# Reading a Tryptophan Loop: Designing a Minibinder Against a Peptidase C39-like Domain

The most distinctive residue of this site is a tryptophan on a target loop, with acidic residues close by and a lysine-bearing loop within reach. It offers a broad aromatic face in charged surroundings, so a binder has to satisfy both. The target is a Peptidase C39-like domain-containing protein from the Terrabacteria group, and the binder is an 81-residue minibinder. Everything said here about structure and binding is computed; none of it has been measured.

Target sequence: MQPTQLAVNLIKQMPELPTGCEITAVTMMLQYAGQPVDKVTLAHEMPYDDSDWNKGFVGDPFTENGDSIYPPALVGLVTKYAGHAVDLSGKSITQLKQFLAEKQHPIVVWVGQFDGFATHALVMTGFDDQQIYYNDCWTGERTFMSTEGFEQIRLKKMKLAISY

Starting binder sequence: QELLDEDDDNWDEIDYEQFRETFKEYVEYMVEEFQGELELIEEVLENLDEFDEGNEEIYERMMDIGQEIEKAYRKKVGKKR

Computed backbone of the complex, before any changes:
Amino acid sequence: MQPTQLAVNLIKQMPELPTGCEITAVTMMLQYAGQPVDKVTLAHEMPYDDSDWNKGFVGDPFTENGDSIYPPALVGLVTKYAGHAVDLSGKSITQLKQFLAEKQHPIVVWVGQFDGFATHALVMTGFDDQQIYYNDCWTGERTFMSTEGFEQIRLKKMKLAISY
Amino acid sequence: QELLDEDDDNWDEIDYEQFRETFKEYVEYMVEEFQGELELIEEVLENLDEFDEGNEEIYERMMDIGQEIEKAYRKKVGKKR
């Protein structure tokens, strides 16, 4: 499988979105798709729900009191801007590498117990024979980790993932 | 170009059996992490047989249960992003 690296814009979630990692990651992905959107606009447009992450963001992403949102709730927003959404939840890292190589689309992934966070969202942007490359909207970095390490943190959030 | 349509169908549909296997692995991990501290996880393990088949209804139930496990986890370790 050929190494792949996509030039995805790097967007920090702070200061505006202390708990908006998912929507900031979605913003990076949609900008790669050619959409002139920003994280604050998308944070207002995403669905909200009182209690169900599968239906909308729970809490307020503009404060420290935001909770989460999961791929089922984001399908509509991603479809609106990219014309199509693909729920990749449960896919192996080999399948995600195949998706990146075939579609040339970045992937928003949920991860757990990562860098001191119980939950976080990253944008998978590429891979080589040994490593996965990603954007982290919290640290504001383009970086990488081993393929095995990336798979382990994905499992801690049910390997939830979405792309277009 | 008809073969490409079959590849698109694979990406466009959730593989419910694959997600069920991932969900089982996730639950097993969470049991080890909590070391039996969460009764919800023990109840999920006792009912894993209801997840023997993969379909949209079972997927939705697993997503609901996974959300409840995560909410219980965040109560113990705090919410951080």

The tryptophan is the target's W53. In the starting model, Q67, E70, K71 and R74 on the binder's helix 3 gather around it. Helix 1 lies along the target's G90 and K156–M158 loops, and the binder's C-terminal tail reaches T19, E22 and F117. Each variant below is compared with the reference, meaning the best design so far. Try guessing each result from the swaps alone.

## The G90 loop and the binder's tail

The first variant combines T22->Y on helix 1 with R81->Y at the end of the tail. Predicted binding is far weaker, so the reference stays. T22 hydrogen-bonds to the backbone of the target's G90 and touches M158; Y22 keeps only G90 and K159. R81 pairs with the target's E22, whereas Y81 rests on W138. Losing that charge pair probably hurts, though the two swaps can't be separated.

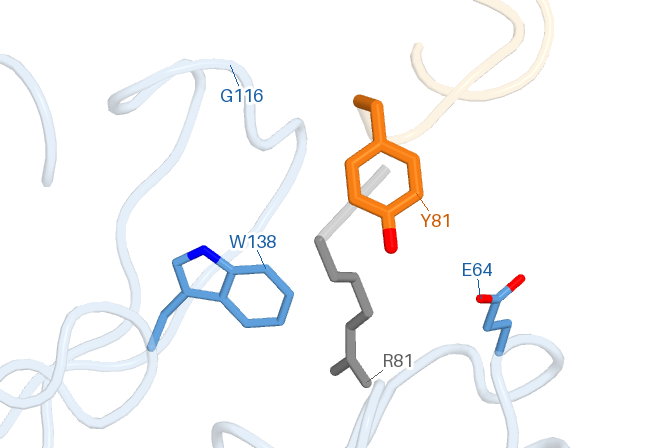
Binder R81->Y near target residues E64, G116 and W138; old side chain gray, new one orange, target residues blue. The close-ups each come from a single predicted structure, whose polar contacts are dashed; the text counts only contacts that most of the models share.

Next come Q18->N on helix 1 and K80->F in the tail. Predicted affinity falls, and the reference is kept. Q18 hydrogen-bonds to the target's Q95 while lying against G90 and K91. N18 bonds only to the G90 backbone, perhaps because its side chain is shorter. F80 gains contact with G116, F117 and A118, but that does not rescue the pair.

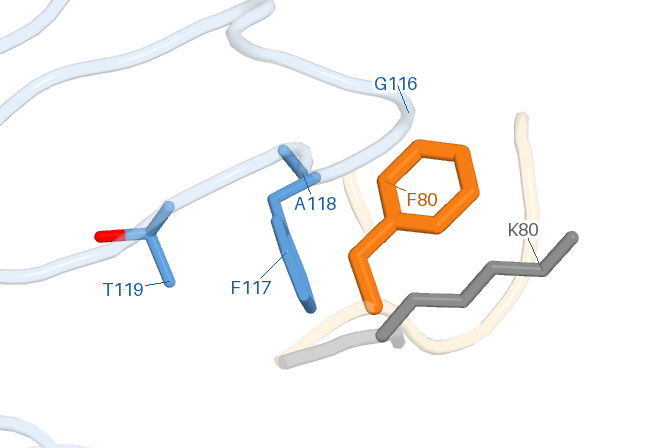
Binder K80->F near target residues G116, F117, A118 and T119.

## Around W53 and L155

This variant carries E70->W and K71->S on helix 3, plus R81->I in the tail. It is predicted to bind much more weakly, and the reference stands. W70 still covers the target's W53 and K157 and adds a hydrogen bond to T119, but E70's salt bridge with K157 is gone. S71 loses K71's hydrogen bond to the S51 backbone, and I81 cannot pair with E22. The lost polar and charged contacts likely outweigh the extra aromatic surface.

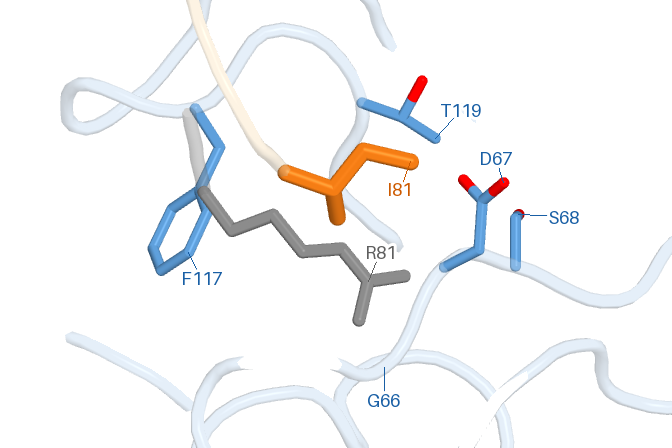
Binder R81->I near target residues G66, D67, S68, F117 and T119.

D15->P in a loop, with E25->L and E33->G on helix 1, makes the next variant. Predicted binding drops by a large margin, so nothing is carried forward. P15 makes fuller contact with the target's K91, and L25 stays on L155 as E25 does. G33 gives up only a slight contact with Q113. Elsewhere, the binder's D8 loses its salt bridge with K103. These modest changes don't explain so large a fall.

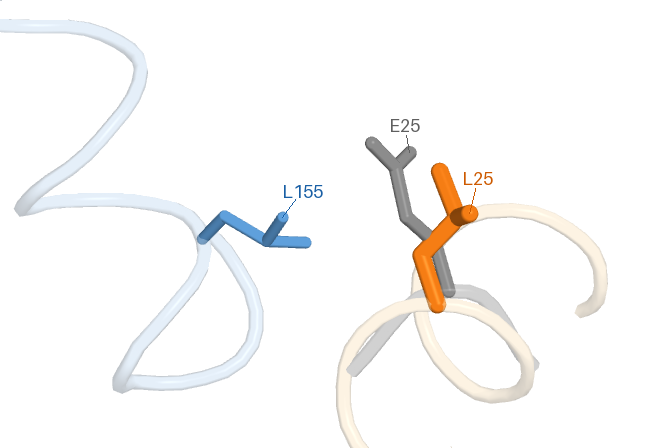
Binder E25->L beside target residue L155.

## Around D67, Q113 and the tail

Here the swaps are Y73->M on helix 3 and K80->R in the tail. Predicted affinity barely moves, and the reference is retained. M73 keeps contact with the target's A118 but loses Y73's hydrogen bond to Q113. R80 gains a salt bridge with E22 and hydrogen bonds to the backbones of T19 and D67. Gains in the tail may be offsetting losses on the helix.

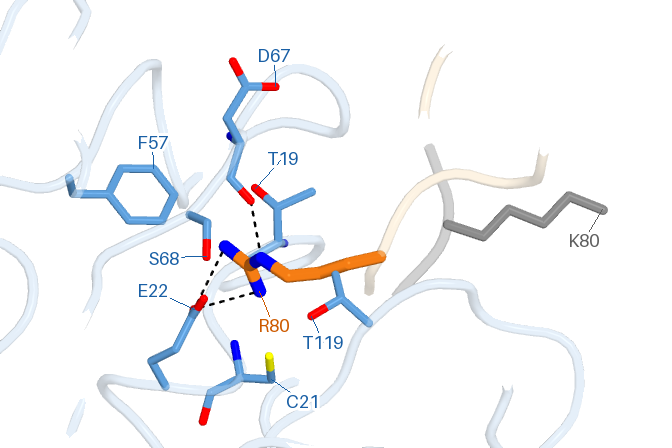
Binder K80->R near target residues T19, C21, E22, F57, D67, S68 and T119.

V31->A on helix 1 is now paired with R74->E on helix 3. Predicted binding is stronger, and both swaps enter the new reference. Neither V31 nor A31 touches the target. R74 pairs with the target's D67 but sits near the like-charged K157; E74 leans on W53 and hydrogen-bonds to T119, yet lies near D67, now a like charge. Relief from K157 may help, but the contacts do not settle the matter. In this reference, K80 forms the salt bridge with E22, while R81 rests on F117 and W138.

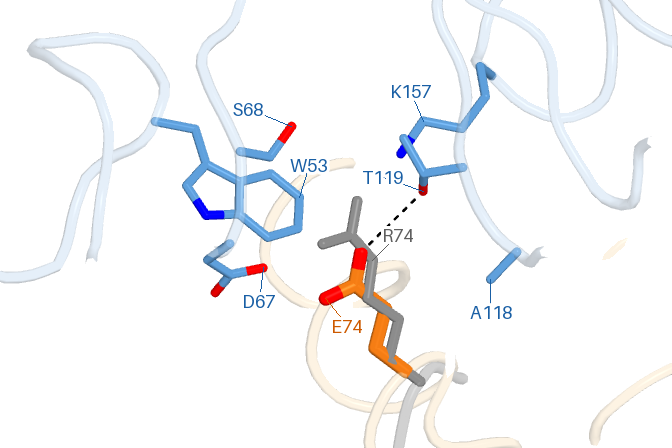
Binder R74->E near target residues W53, D67, S68, A118, T119 and K157.

Three swaps follow: W11->Y in a loop, Y29->W on helix 1 and R81->L in the tail. The predicted affinity is essentially level, so the reference remains. Y11 keeps the hydrogen bond to the target's E102 but covers less, touching F99 and K103. W29 still lies on Q113 and K156 without Y29's hydrogen bond to Q113. L81 keeps F117 and loses W138. Aromatic rings persist at 11 and 29, which may be why the group is tolerated.

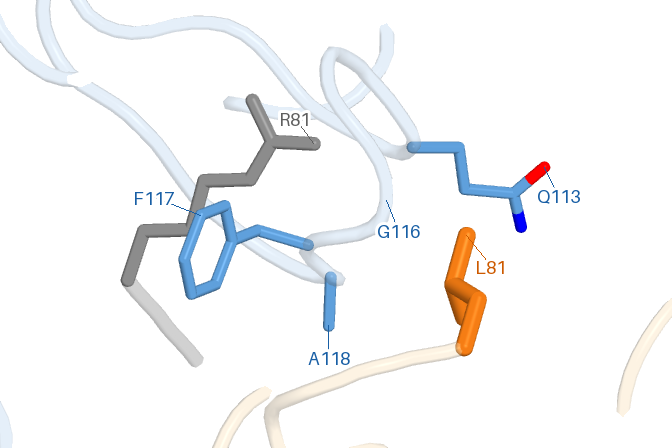
Binder R81->L near target residues Q113, G116, F117 and A118.

## The K156–M158 strip

Y26->S on helix 1, E70->R on helix 3 and R81->Y in the tail form this variant. It is predicted to bind far more weakly, and the reference holds. Y26 rests on the target's K156 and M158, E70 pairs with K157, and R81 covers F117 and W138. The model of the new complex is too uncertain to show what replaces these contacts. One likely problem is charge: R70 would bring a positive group to the place where E70 meets a lysine.

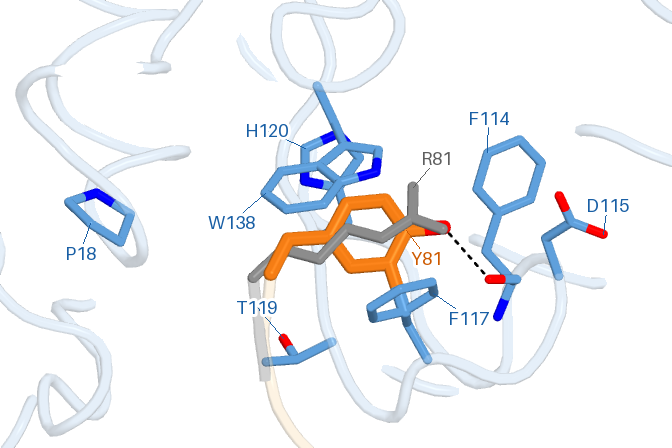
Binder R81->Y near target residues P18, F114, D115, F117, T119, H120 and W138.

Now E13->T in a loop joins Y29->A on helix 1 and E74->S on helix 3. Predicted binding is about equal, leaving the reference unchanged. T13 grazes the target's K91, just as E13 does. A29 loses the hydrogen bond to Q113 and most of the contact with K156, and S74 leaves W53. K80 also loses its salt bridge with E22, though E33 gains one with K156. Removing E74's negative charge from near D67 may repay part of the cost.

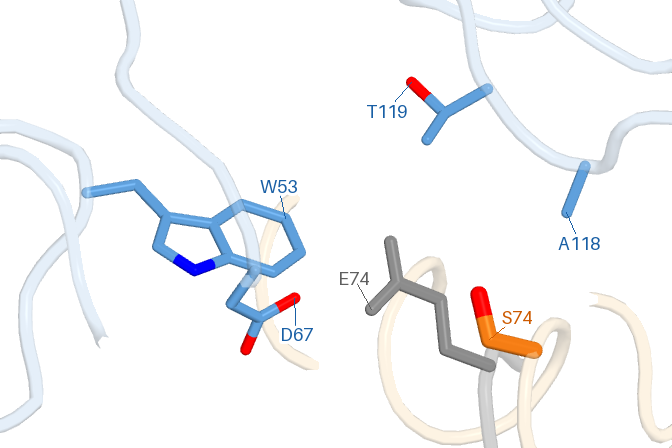
Binder E74->S near target residues W53, D67, A118 and T119.

## The Y70–P72 patch and the H84 loop

Q18->N on helix 1 appears again, this time with M62->H and M63->K on helix 3. Predicted affinity falls steeply, and the reference stays. N18 again trades the target's Q95 for the G90 backbone. M62 has only a slight contact with M158, which H62 loses. M63 spans N54, Y70, P72 and L160, whereas K63 keeps only P72. A charged lysine probably suits this largely nonpolar patch poorly.

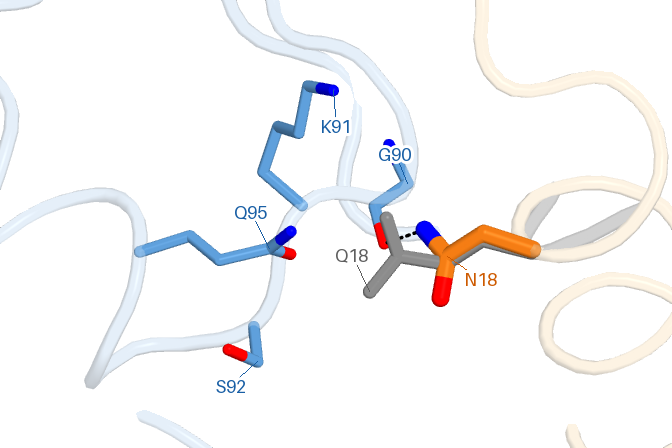
Binder Q18->N near target residues G90, K91, S92 and Q95.

The next trio is D12->E in a loop, F19->G on helix 1 and Y73->M on helix 3. Predicted binding is weaker, so the reference is kept. E12 preserves the hydrogen bond to the target's H84. G19 has no side chain to cover S89, G90 and M158 as F19 does, and M73 again loses the bond to Q113. The missing bulk at 19 is a plausible cause, but not an isolated one.

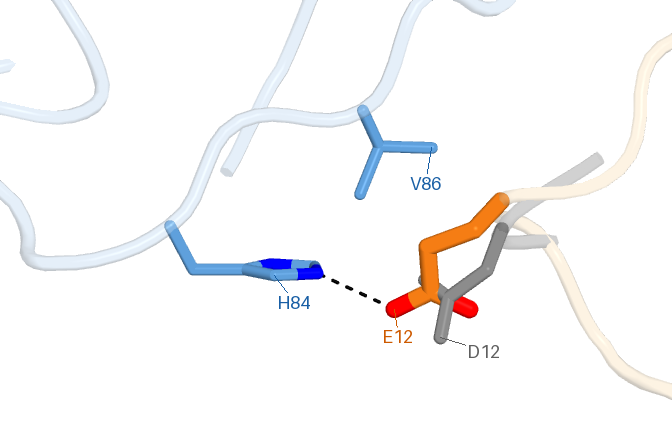
Binder D12->E near target residues H84 and V86.

## The D52–W53 corner

F23->Y on helix 1 and Q67->H on helix 3 are tried together. The variant is predicted to bind much more weakly, and the reference is unchanged. Y23 makes firmer contact with the target's M158. Q67 hydrogen-bonds to both D52 and the W53 backbone; H67 touches W53 and Y70 but makes neither bond. K71 also loses its bond to the S51 backbone. The loss of polar contacts around W53 is the likelier reason.

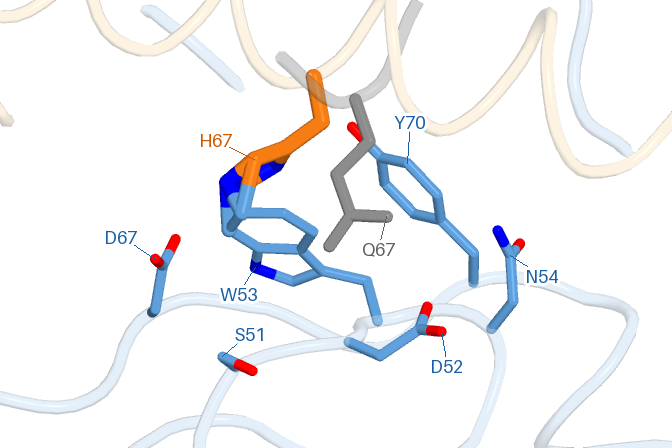
Binder Q67->H near target residues S51, D52, W53, N54, D67 and Y70.

R20->T on helix 1 is combined with E68->K and E70->D on helix 3. Predicted affinity rises, and all three swaps join the new reference. Positions 20 and 68 touch nothing on the target before or after. D70 keeps E70's contact with W53 and its salt bridge with K157, and adds a hydrogen bond to Y70. That extra bond may contribute, though no variant tests D70 alone.

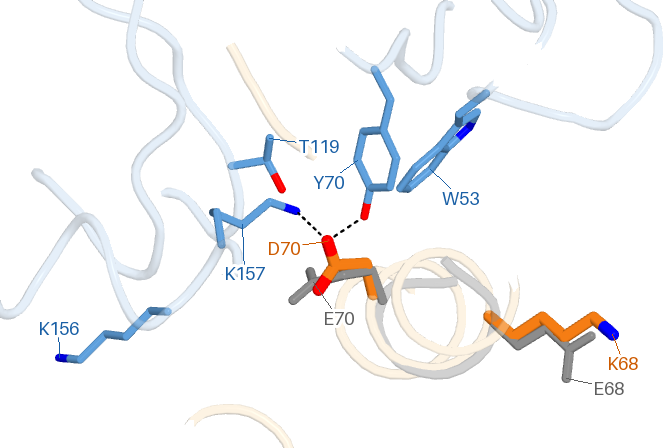
Binder E70->D and E68->K near target residues W53, Y70, T119, K156 and K157.

Another variant has Y26->H on helix 1, Q67->D on helix 3 and R81->M in the tail. Predicted binding is far weaker; the reference stays. H26 keeps the target's K156 and M158 and gains a hydrogen bond to the L155 backbone, while M81 retains F117 and W138. At 67, however, the new aspartate loses Q67's hydrogen bonds and faces the target's D52. Repulsion between those like charges is a reasonable suspect.

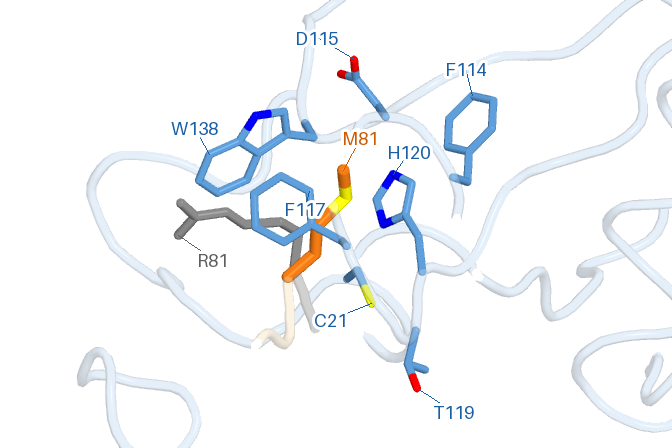
Binder R81->M near target residues C21, F114, D115, F117, T119, H120 and W138.

With Y26->R and Y29->E on helix 1 and Q67->M on helix 3, the outcome is again a large fall in predicted affinity, and the reference is retained. R26 still covers the target's K156 and M158 but sets like charges together at K156. E29 gains a salt bridge with K156 and loses the bond to Q113. M67 touches D52 and W53 without hydrogen-bonding to either. Lost polarity at 67 probably matters, alongside the crowding of charge at 26.

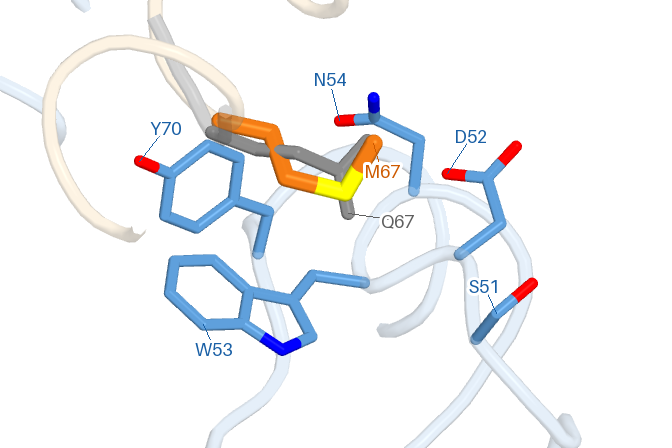
Binder Q67->M near target residues S51, D52, W53, N54 and Y70.

E25->R on helix 1 meets M63->I and V77->R on helix 3. Predicted binding weakens, and the reference does not change. R25 stays on the target's L155 but comes near K159, a like charge. I63 holds Y70 and loses P72 and L160, while R77 gives up V77's slight contact with A118. The smaller side chain at 63 may simply cover less.

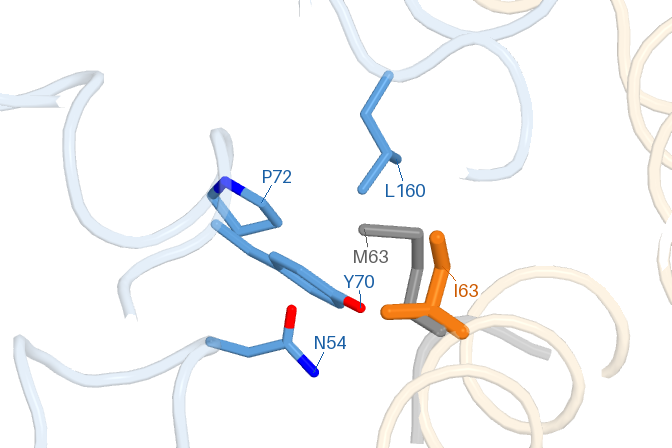
Binder M63->I near target residues N54, Y70, P72 and L160.

The best design overall is therefore the one reached with the E70->D variant. It carries R20->T, V31->A, E68->K, E70->D and R74->E, and its predicted binding is far stronger than the starting design's.

Final binder sequence: QELLDEDDDNWDEIDYEQFTETFKEYVEYMAEEFQGELELIEEVLENLDEFDEGNEEIYERMMDIGQKIDKAYEKKVGKKR

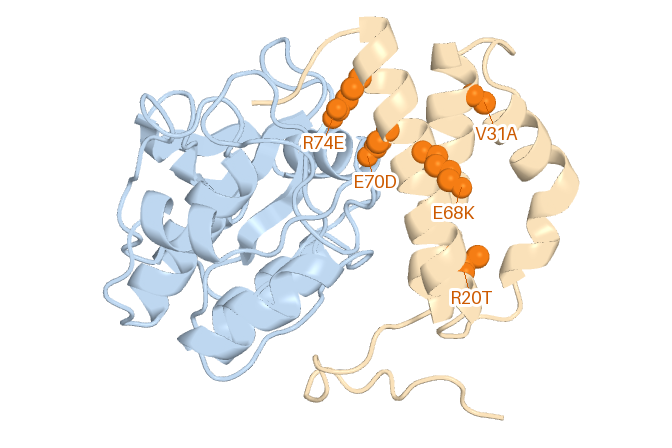
The whole final complex, target pale blue and binder pale orange, with side chains changed from the start as orange spheres.

## What this target wants from a binder

The predictions favor a helix 3 that meets W53 with polar and acidic side chains. Position 67 wants glutamine, able to hydrogen-bond to the target's D52 and the W53 backbone; histidine, aspartate and methionine all appear in much weaker variants. Position 70 favors a short acid facing K157, and tryptophan or arginine there accompanies large losses. Position 63 favors methionine's long, nonpolar side chain against Y70, P72 and L160, rather than lysine or isoleucine.

On helix 1, the predictions favor glutamine at 18 to reach Q95, phenylalanine at 19, and tyrosine at 26 over K156 and M158. Position 29 is more forgiving: tryptophan and alanine both occur in variants that hold level. In the tail, a basic residue at 80 can pair with E22, while position 81 gives mixed signals.

Things to avoid are positive charge facing the lysines at 156 and 157, negative charge against D52, and charge in the Y70–P72 patch. Glutamate at 74 belongs to a favored pair of swaps, but serine there holds level in another group, so its own share is unclear. Nearly all these lessons come from swaps made together, and are best treated as strong hints to test one at a time.